# Swap by swap: a minibinder for a Mycoplasma acyl carrier protein

The target is acyl carrier protein from an unclassified Mycoplasma.

Target sequence: MSLDYQKWIISQIERLSKKKVEYDAYIKDINIDSLDLAEVIINLEEKYGIVISDEEIMNIEKVKDVLELVSKKVDEK

Starting binder: EEEEEEEEEEEEEEDGLRDFVREFKRFLREFLRKVESGEDGKSPDELEKEFLLLLIRFLRFVRRHGIHFDRFRDQLQRFREIFEAILEILENQ

Computed backbone of the complex, before any changes:
Amino acid sequence: MSLDYQKWIISQIERLSKKKVEYDAYIKDINIDSLDLAEVIINLEEKYGIVISDEEIMNIEKVKDVLELVSKKVDEK
Amino acid sequence: EEEEEEEEEEEEEEDGLRDFVREFKRFLREFLRKVESGEDGKSPDELEKEFLLLLIRFLRFVRRHGIHFDRFRDQLQRFREIFEAILEILENQ
């Protein structure tokens, strides 16, 4: 995954969290709620032209899960 | 005559969106009632993920129809606040 994707995605999460976000942090620990997370996911789908399945969303627990999922979907394009 | 047909189609699209939003709110209230009752026996983590999926399905629908989800942000935030309050009460039993 390109470092540009990772930095951009983390910055979007940091904007909502209003604090620094670690790559392997649990999403429950980073002060964003379910609506914030839904907004991030929808924006990522639109920005990168990808589709994230319901099953993949159910498996998201850490920030890195989001990053790895987006990277995988983008590389498969 | 053509204007009447276009107006009817436009009105049907607004009725379709209004019906979807009403049905979605009904599903959310039913979801919240089941969470409050605890009848499914699901963990808080499972319930949070189900709530997340409901939000995403709604946001995809409104995006698909060219509507900014900000029109529903306040309502969605109220549902989220109710959901979290219910979870806190259940966890403090």
């Amino acid at each position: 995954m390109s470092l540009d994707y990772q930095k951009w995605i983390i910055s979007q999460i940091e904007r909502l969290s209003k604090k620094k976000v670690e790559y392997d942090a649990y999403i429950k620990d980073i002060n964003i709620d379910s609506l914030d997370l839904a907004e991030v996911i929808i924006n990522l789908e639109e920005k990168y032209g990808i589709v994230i399945s319901d099953e993949e969303i159910m498996n998201i627990e850490k920030v890195k899960d989001v990053l790895e999922l987006v990277s995988k979907k983008v590389d498969e394009k | 005559e053509e204007e009447e047909e276009e107006e009817e189609e436009e009105e049907e699209e607004e009725d379709g969106l209004r019906d979807f939003v009403r049905e979605f709110k009904r599903f959310l209230r039913e979801f919240l009632r089941k969470v409050e009752s605890g009848e499914d026996g699901k963990s808080p983590d499972e319930l949070e993920k189900e709530f997340l999926l409901l939000l995403i399905r709604f946001l995809r629908f409104v995006r698909r129809h060219g509507i900014h989800f900000d029109r529903f942000r306040d309502q969605l935030q109220r549902f989220r606040e109710i959901f979290e309050a219910i979870l806190e009460i259940l966890e403090n039993q």

Every structure and binding outcome described here is a computed prediction, not a measurement.

## Mutant 1

Problem: In the starting binder, the first parent, Ile56 rests against target Ala38, Ile41 and Ile57. Binder Arg80 forms a salt bridge with target Asp33, which Glu84 only grazes. What does Ile56→Trp + Arg80→Tyr + Glu84→His do?

Solution: The modelled interaction gets much weaker. Trp56 reaches target Ile42, Glu45 and Asp54 but leaves Ala38, while Tyr80 touches Asp33 without pairing charges. Excess bulk and the lost bridge are both plausible causes.

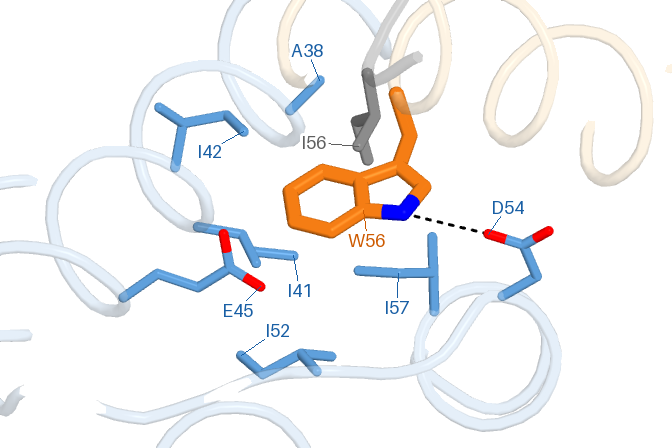
Ile56→Trp, with the old side chain gray, the new one orange and target residues, including Ala38, Ile41 and Ile57, blue. Only one of the repeated predictions is pictured each time, with dashes for its possible hydrogen bonds; the text goes by what most predictions agree on, which may be fewer bonds.

## Mutant 2

Problem: Binder Asp45 pairs with target Lys28, Leu52 contacts Leu37, Ala38 and Ile57, and Leu53 contacts Asp54, Ile57 and Met58. How does Asp45→Thr + Leu52→Trp + Leu53→Gly fare?

Solution: It ranks far worse, and the binder cannot be placed reliably. Tryptophan may crowd the hydrophobic patch, while glycine removes a packing side chain and tends to destabilize helices.

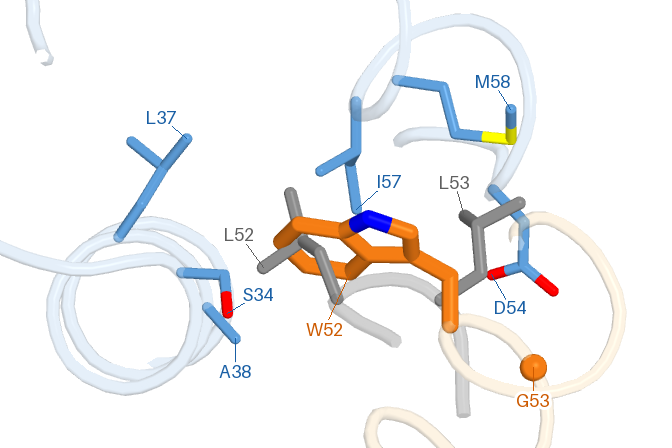
Leu52→Trp + Leu53→Gly beside target Leu37, Ala38, Ile57 and Met58.

## Mutant 3

Problem: Binder Lys49 bonds to the target's Met58 backbone and Glu61, Arg63 to the Ile42 backbone and Glu45, and Gln77 touches Leu35. What follows from Lys49→Ile + Arg63→Ile + Gln77→Trp?

Solution: The result is a large predicted loss. The isoleucines keep only nonpolar contact with target Met58 and Ile42, Trp77 finds no lasting partner, and binder Arg80 lets go of target Asp33. Giving up these hydrogen bonds and salt bridges probably accounts for the drop.

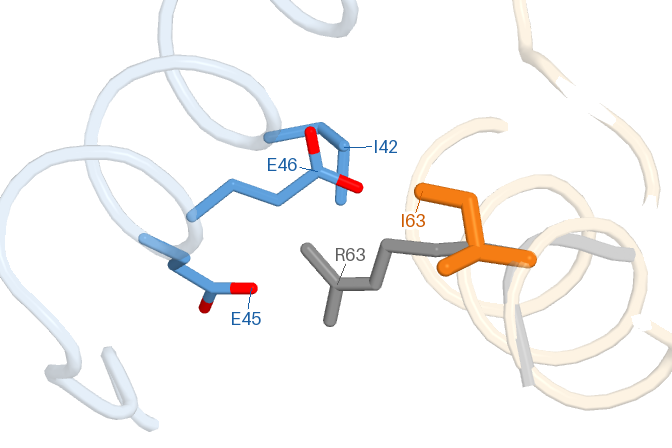
Arg63→Ile near target Ile42, Glu45 and Glu46.

## Mutant 4

Problem: Binder Arg63 and Arg80 pair with target Glu45 and Asp33 respectively, and Leu76 leans on Leu35. Where does Arg63→Glu + Leu76→Met + Arg80→Lys rank?

Solution: It scores far below the parent. Met76 and Lys80 preserve their contacts, but Glu63 sits close to target Glu46, and binder Arg60 loses its bridge to Asp54. Repulsion from this acidic part of the target is the likeliest cause.

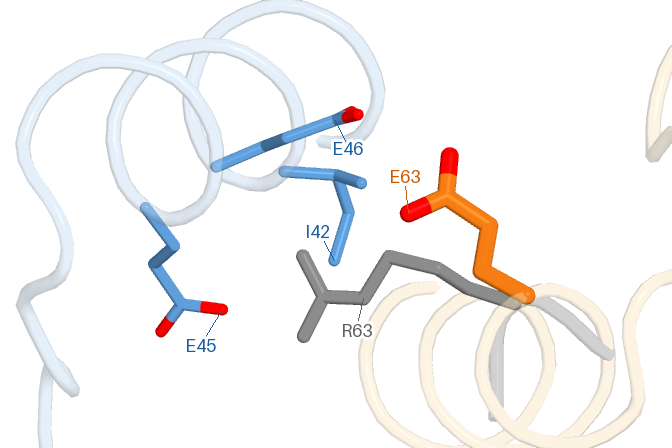
Arg63→Glu with target Ile42, Glu45 and Glu46.

## Mutant 5

Problem: Binder Arg60 bonds to the target's Glu45, Asp54 and Ile52 backbone. Binder Arg63 engages target Ile42 and Glu45, and Glu84 brushes Asp33. What is the effect of Arg60→Asn + Arg63→Tyr + Glu84→His?

Solution: These swaps are expected to reduce affinity sharply, and no dependable binding arrangement emerges. Removing both arginines presumably leaves the target's acidic cluster without the countercharges that help position the binder.

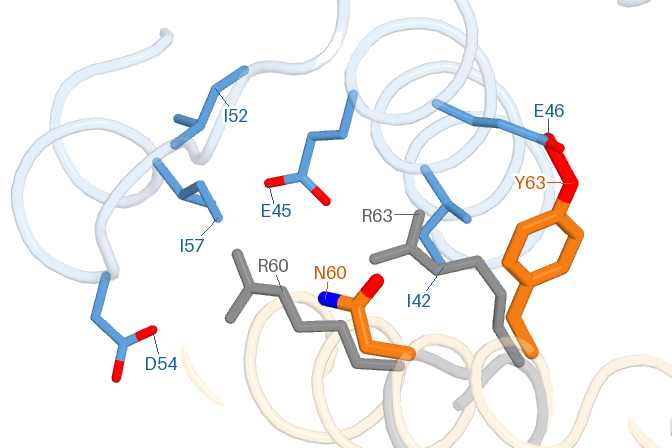
Arg60→Asn + Arg63→Tyr near target Ile42, Glu45, Ile52 and Asp54.

## Mutant 6

Problem: On the binder's second helix, Leu52, Leu53 and Ile56 together cover target Leu37, Ala38, Ile41, Asp54, Ile57 and Met58. How does Leu52→Ile + Leu53→Ile + Ile56→Ala compare?

Solution: It ranks better and becomes the parent. Binder Ile52 contacts target Ser34 and Ala38, Ile53 keeps the old partners, and Ala56 meets Ile42. Binder Leu59 gains target Glu39, and Arg60 gains Ile42 while losing its Asp54 bridge. A smaller residue 56 may let the helix settle more comfortably, though no swap is tested alone.

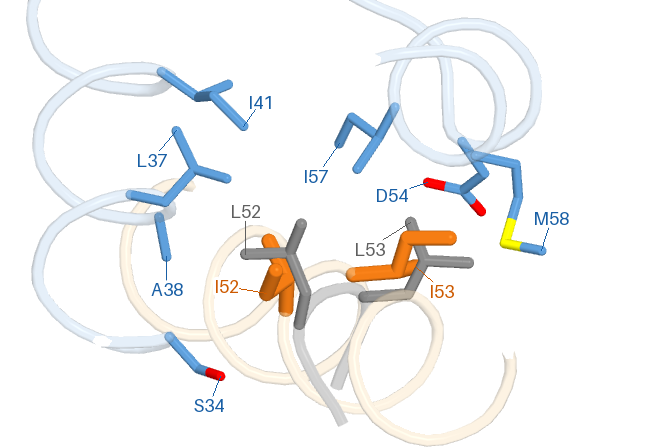
Leu52→Ile + Leu53→Ile beside target Ser34, Ala38, Ile57 and Met58.

## Mutant 7

Problem: Binder Ile53 lies against target Asp54, Ile57 and Met58, and Phe69, on the third helix, against Glu39. What happens with Ile53→Leu + Phe69→Tyr?

Solution: The modelled interaction gets weaker. Both positions keep their partners, yet binder Ala56 loses target Ile42 and Arg63 loses a bridge to target Glu46. A small shift in seating is possible, but the contacts do not reveal which swap is responsible.

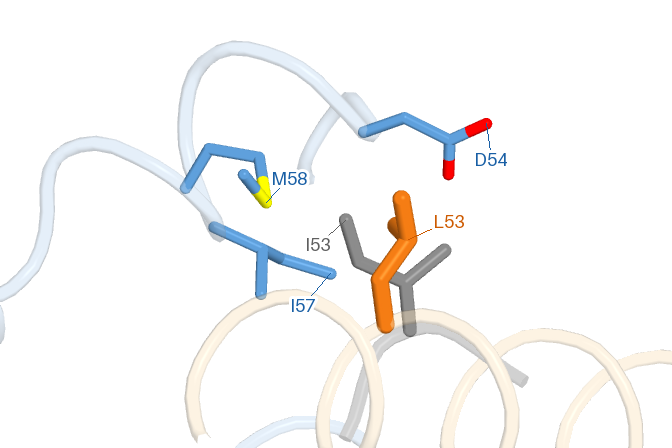
Ile53→Leu with target Asp54, Ile57 and Met58.

## Mutant 8

Problem: Binder Glu1 has no stable target partner, binder Ile52 touches target Ser34 and Ala38, and Arg80 pairs with Asp33. What does Glu1→Asn + Ile52→Val + Arg80→Gln bring?

Solution: It brings a predicted gain, and all three swaps carry forward. Val52 adds target Leu37 and Ile57, while Gln80 trades the salt bridge for hydrogen bonds to the Ser34 and Leu35 backbone. Snugger packing, these bonds or both may outweigh a lost bond from binder Glu48 to target Ser34. Asn1 stays uninvolved.

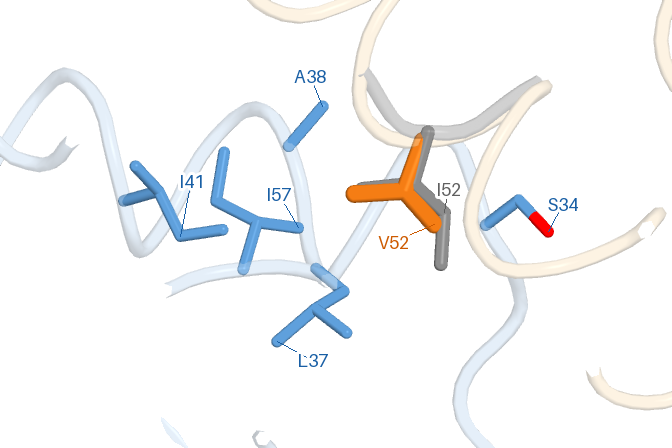
Ile52→Val among target Ser34, Leu37, Ala38 and Ile57.

## Mutant 9

Problem: Binder Val52 nestles among target Ser34, Leu37, Ala38 and Ile57, Arg57 pairs with Asp54, and Leu76 covers Leu35. How does Val52→Ile + Arg57→Gln + Leu76→Glu perform?

Solution: It ranks far worse. Position 52 keeps its partners, but Gln57 offers target Asp54 only a hydrogen bond, Glu76 leaves Leu35, and binder Gln80 loses its backbone bonds. A charge probably suits greasy Leu35 poorly, and the missing salt bridge may add to the cost.

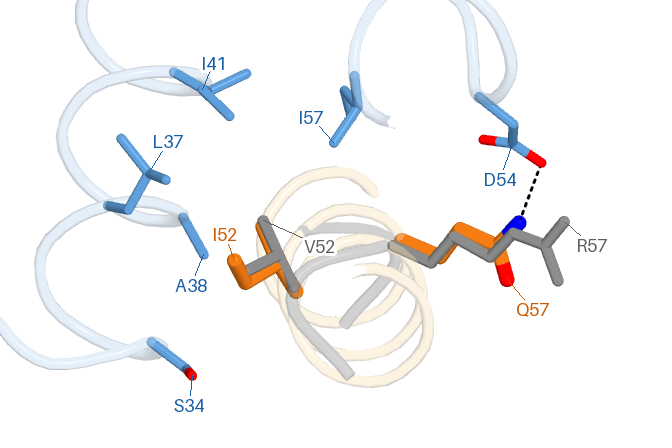
Val52→Ile + Arg57→Gln near target Leu37, Ala38, Asp54 and Ile57.

## Mutant 10

Problem: Binder Ile53 contacts target Asp54, Ile57 and Met58, while Glu84 sits near the similarly charged Asp33. Does Ile53→Leu + Glu84→Asp move the ranking?

Solution: The ranking is about level, so the parent stays. Leu53 has the same partners, and Asp84 still places an acid near target Asp33. Leucine thus seems tolerated here, which tentatively points to Tyr69 as the trouble in mutant 7.

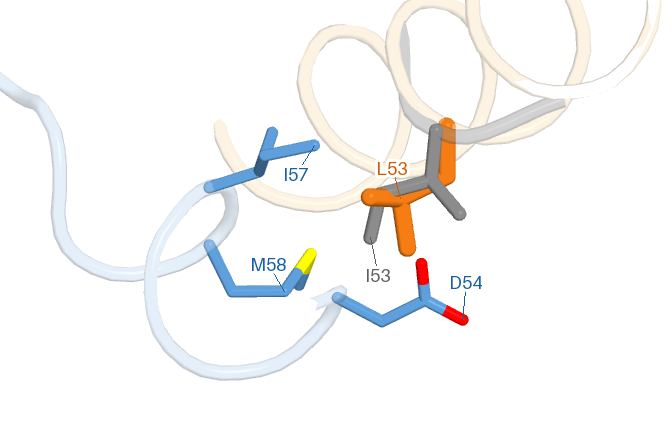
Ile53→Leu facing target Asp54, Ile57 and Met58.

## Mutant 11

Problem: Binder Leu55 touches target Ser34 and Leu35, Ala56 touches Ile42, and Glu84 neighbours Asp33. What is expected of Leu55→Arg + Ala56→Val + Glu84→Asn?

Solution: The mutant scores below the parent. Arg55 meets target Leu35 and Ala38, Val56 switches to Ala38, Ile41 and Ile57, and Asn84 skims Leu35. Binder Phe51 and Leu87 gain contacts, but Phe69, Leu76 and Gln80 lose packing. Extra bulk on the second helix may displace the third.

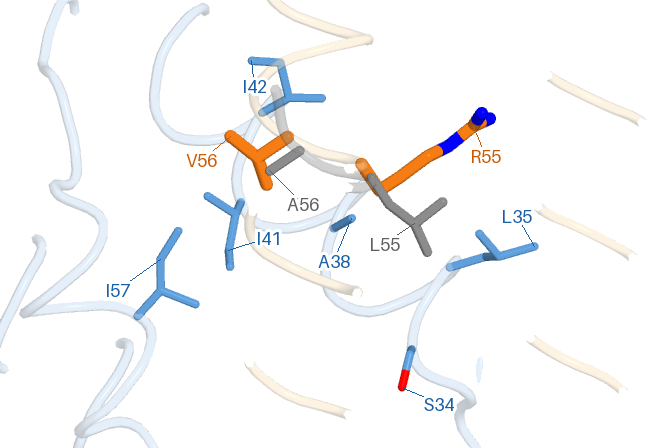
Leu55→Arg + Ala56→Val beside target Leu35, Ala38, Ile41 and Ile42.

## Mutant 12

Problem: Binder Phe69 lies on target Glu39, and Leu76 on Leu35. What comes of shortening both with Phe69→Val + Leu76→Ala?

Solution: A large predicted loss follows. Val69 no longer holds target Glu39, and Ala76 still touches Leu35 but has less surface to offer. The third helix apparently needs larger side chains at one or both positions to reach across the gap.

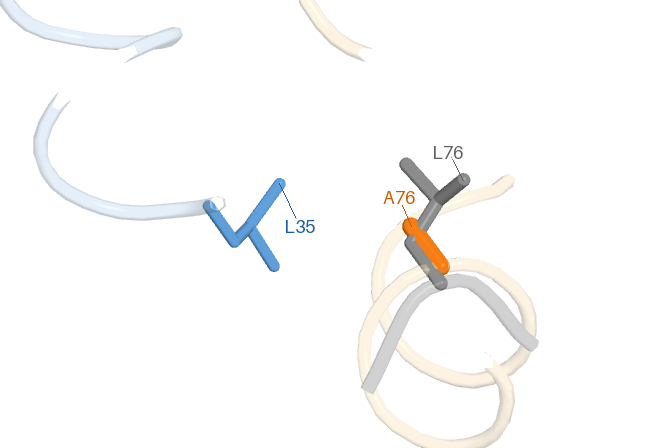
Leu76→Ala opposite target Leu35.

## Mutant 13

Problem: Binder Phe24, on the first helix, makes no consistent target contact. In this parent, Arg63 touches target Ile42, hydrogen-bonds to Asn43 and pairs with Glu46. How does Phe24→Ile + Arg63→Lys fare?

Solution: The pair is expected to enhance affinity, and this mutant becomes the parent. Lys63 keeps those interactions, though it no longer packs against target Glu46, and Ile24 remains off the interface. Lysine preserves the charge match, but the contacts do not explain the gain.

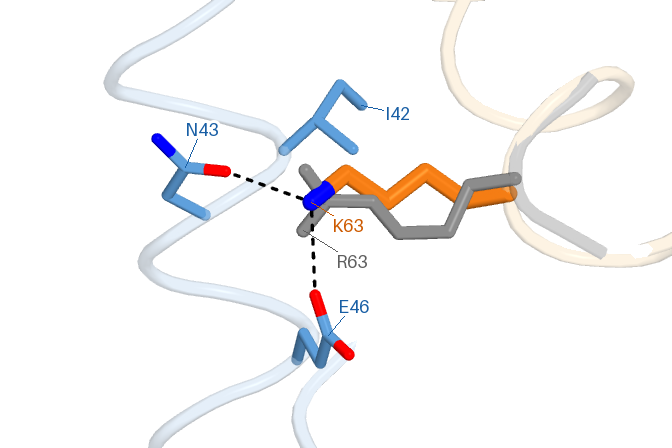
Arg63→Lys with target Ile42, Asn43 and Glu46.

## Mutant 14

Problem: Binder Lys63 engages target Ile42, Asn43 and Glu46, Arg73 just grazes Glu39, and Glu84 lies near Asp33. Where does Lys63→His + Arg73→Val + Glu84→Asp land?

Solution: The modelled interaction is essentially unchanged, and the parent is kept. His63 rests on target Ile42 and Glu46 without the polar bonds, while Val73 and Asp84 have no regular partners. Either the salt bridge is dispensable, or new packing and less repulsion at target Asp33 may offset its loss.

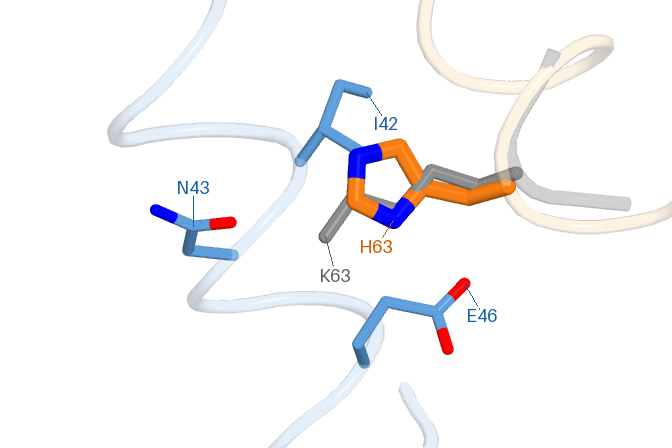
Lys63→His beside target Ile42, Asn43 and Glu46.

## Mutant 15

Problem: Binder Glu46, Gln77 and Phe83 make only glancing contact with target Met58, Leu35 and Ser34 respectively. What does Glu46→Asp + Gln77→Leu + Phe83→Gln do?

Solution: It scores far below the parent. Asp46 settles against target Met58, Leu77 against Leu35, and binder Gln80 gains a bond to Asp33, yet Leu76 loses Leu35. Displacing Leu76, or disturbing the binder's own packing around Phe83, might be responsible; the contacts alone leave it unclear.

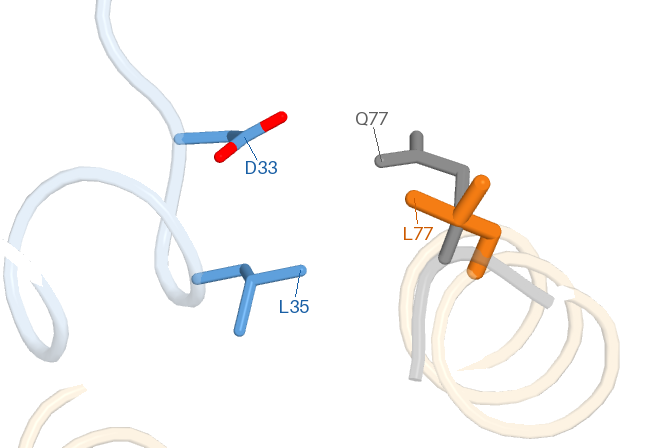
Gln77→Leu near target Asp33 and Leu35.

## Mutant 16

Problem: Binder Lys49 hydrogen-bonds to the backbone of target Met58 and Ile60, Phe51 touches Ser34, and Lys63 pairs with target Glu46. What results from Lys49→Tyr + Phe51→Gln + Lys63→Glu?

Solution: The mutant ranks far worse, and its position on the target is uncertain. Glu63 would probably face the same repulsion as in mutant 4, and tyrosine is unlikely to reproduce the backbone bonds of Lys49.

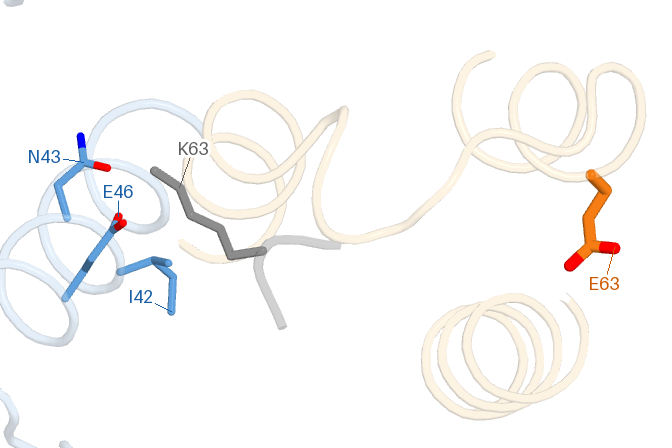
Lys63→Glu, overlaid on the parent's pose, with target Ile42, Asn43 and Glu46.

## What this target wants from a binder

The best design is mutant 13, which ranks far better than the start. It carries Glu1→Asn + Phe24→Ile + Leu52→Val + Leu53→Ile + Ile56→Ala + Arg63→Lys + Arg80→Gln.

Final binder: NEEEEEEEEEEEEEDGLRDFVREIKRFLREFLRKVESGEDGKSPDELEKEFVILLARFLRFVKRHGIHFDRFRDQLQRFQEIFEAILEILENQ

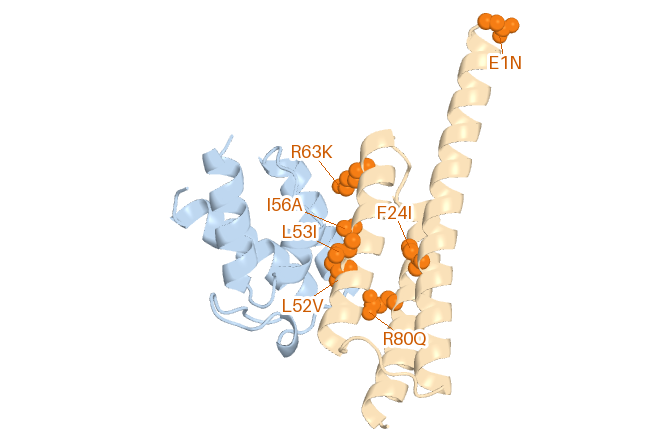
The final complex, with the target pale blue, the binder pale orange and side chains that differ from the start as orange spheres.

The predictions favor compact nonpolar side chains in the middle of the binder's second helix: valine at 52, isoleucine or leucine at 53 and alanine at 56, facing target Leu37, Ala38, Ile42, Ile57 and Met58. Binder Phe51, Leu55 and Leu59 extend this surface.

Around it they favor positive residues. Binder Arg57, Arg60 and Lys63 pair with target Asp54, Glu45 and Glu46, although histidine appears tolerable at 63, and Lys49 bonds to the target backbone. On the third helix, they favor Phe69 against target Glu39, Leu76 against Leu35, and Gln80 bonding to the Ser34 and Leu35 backbone.

The predictions disfavor tryptophan at binder positions 52 or 56, acids at 63 or 76, shrinking 69 and 76 together, and stripping several positive charges at once. Because every mutant combines swaps, these preferences for single positions remain inferences.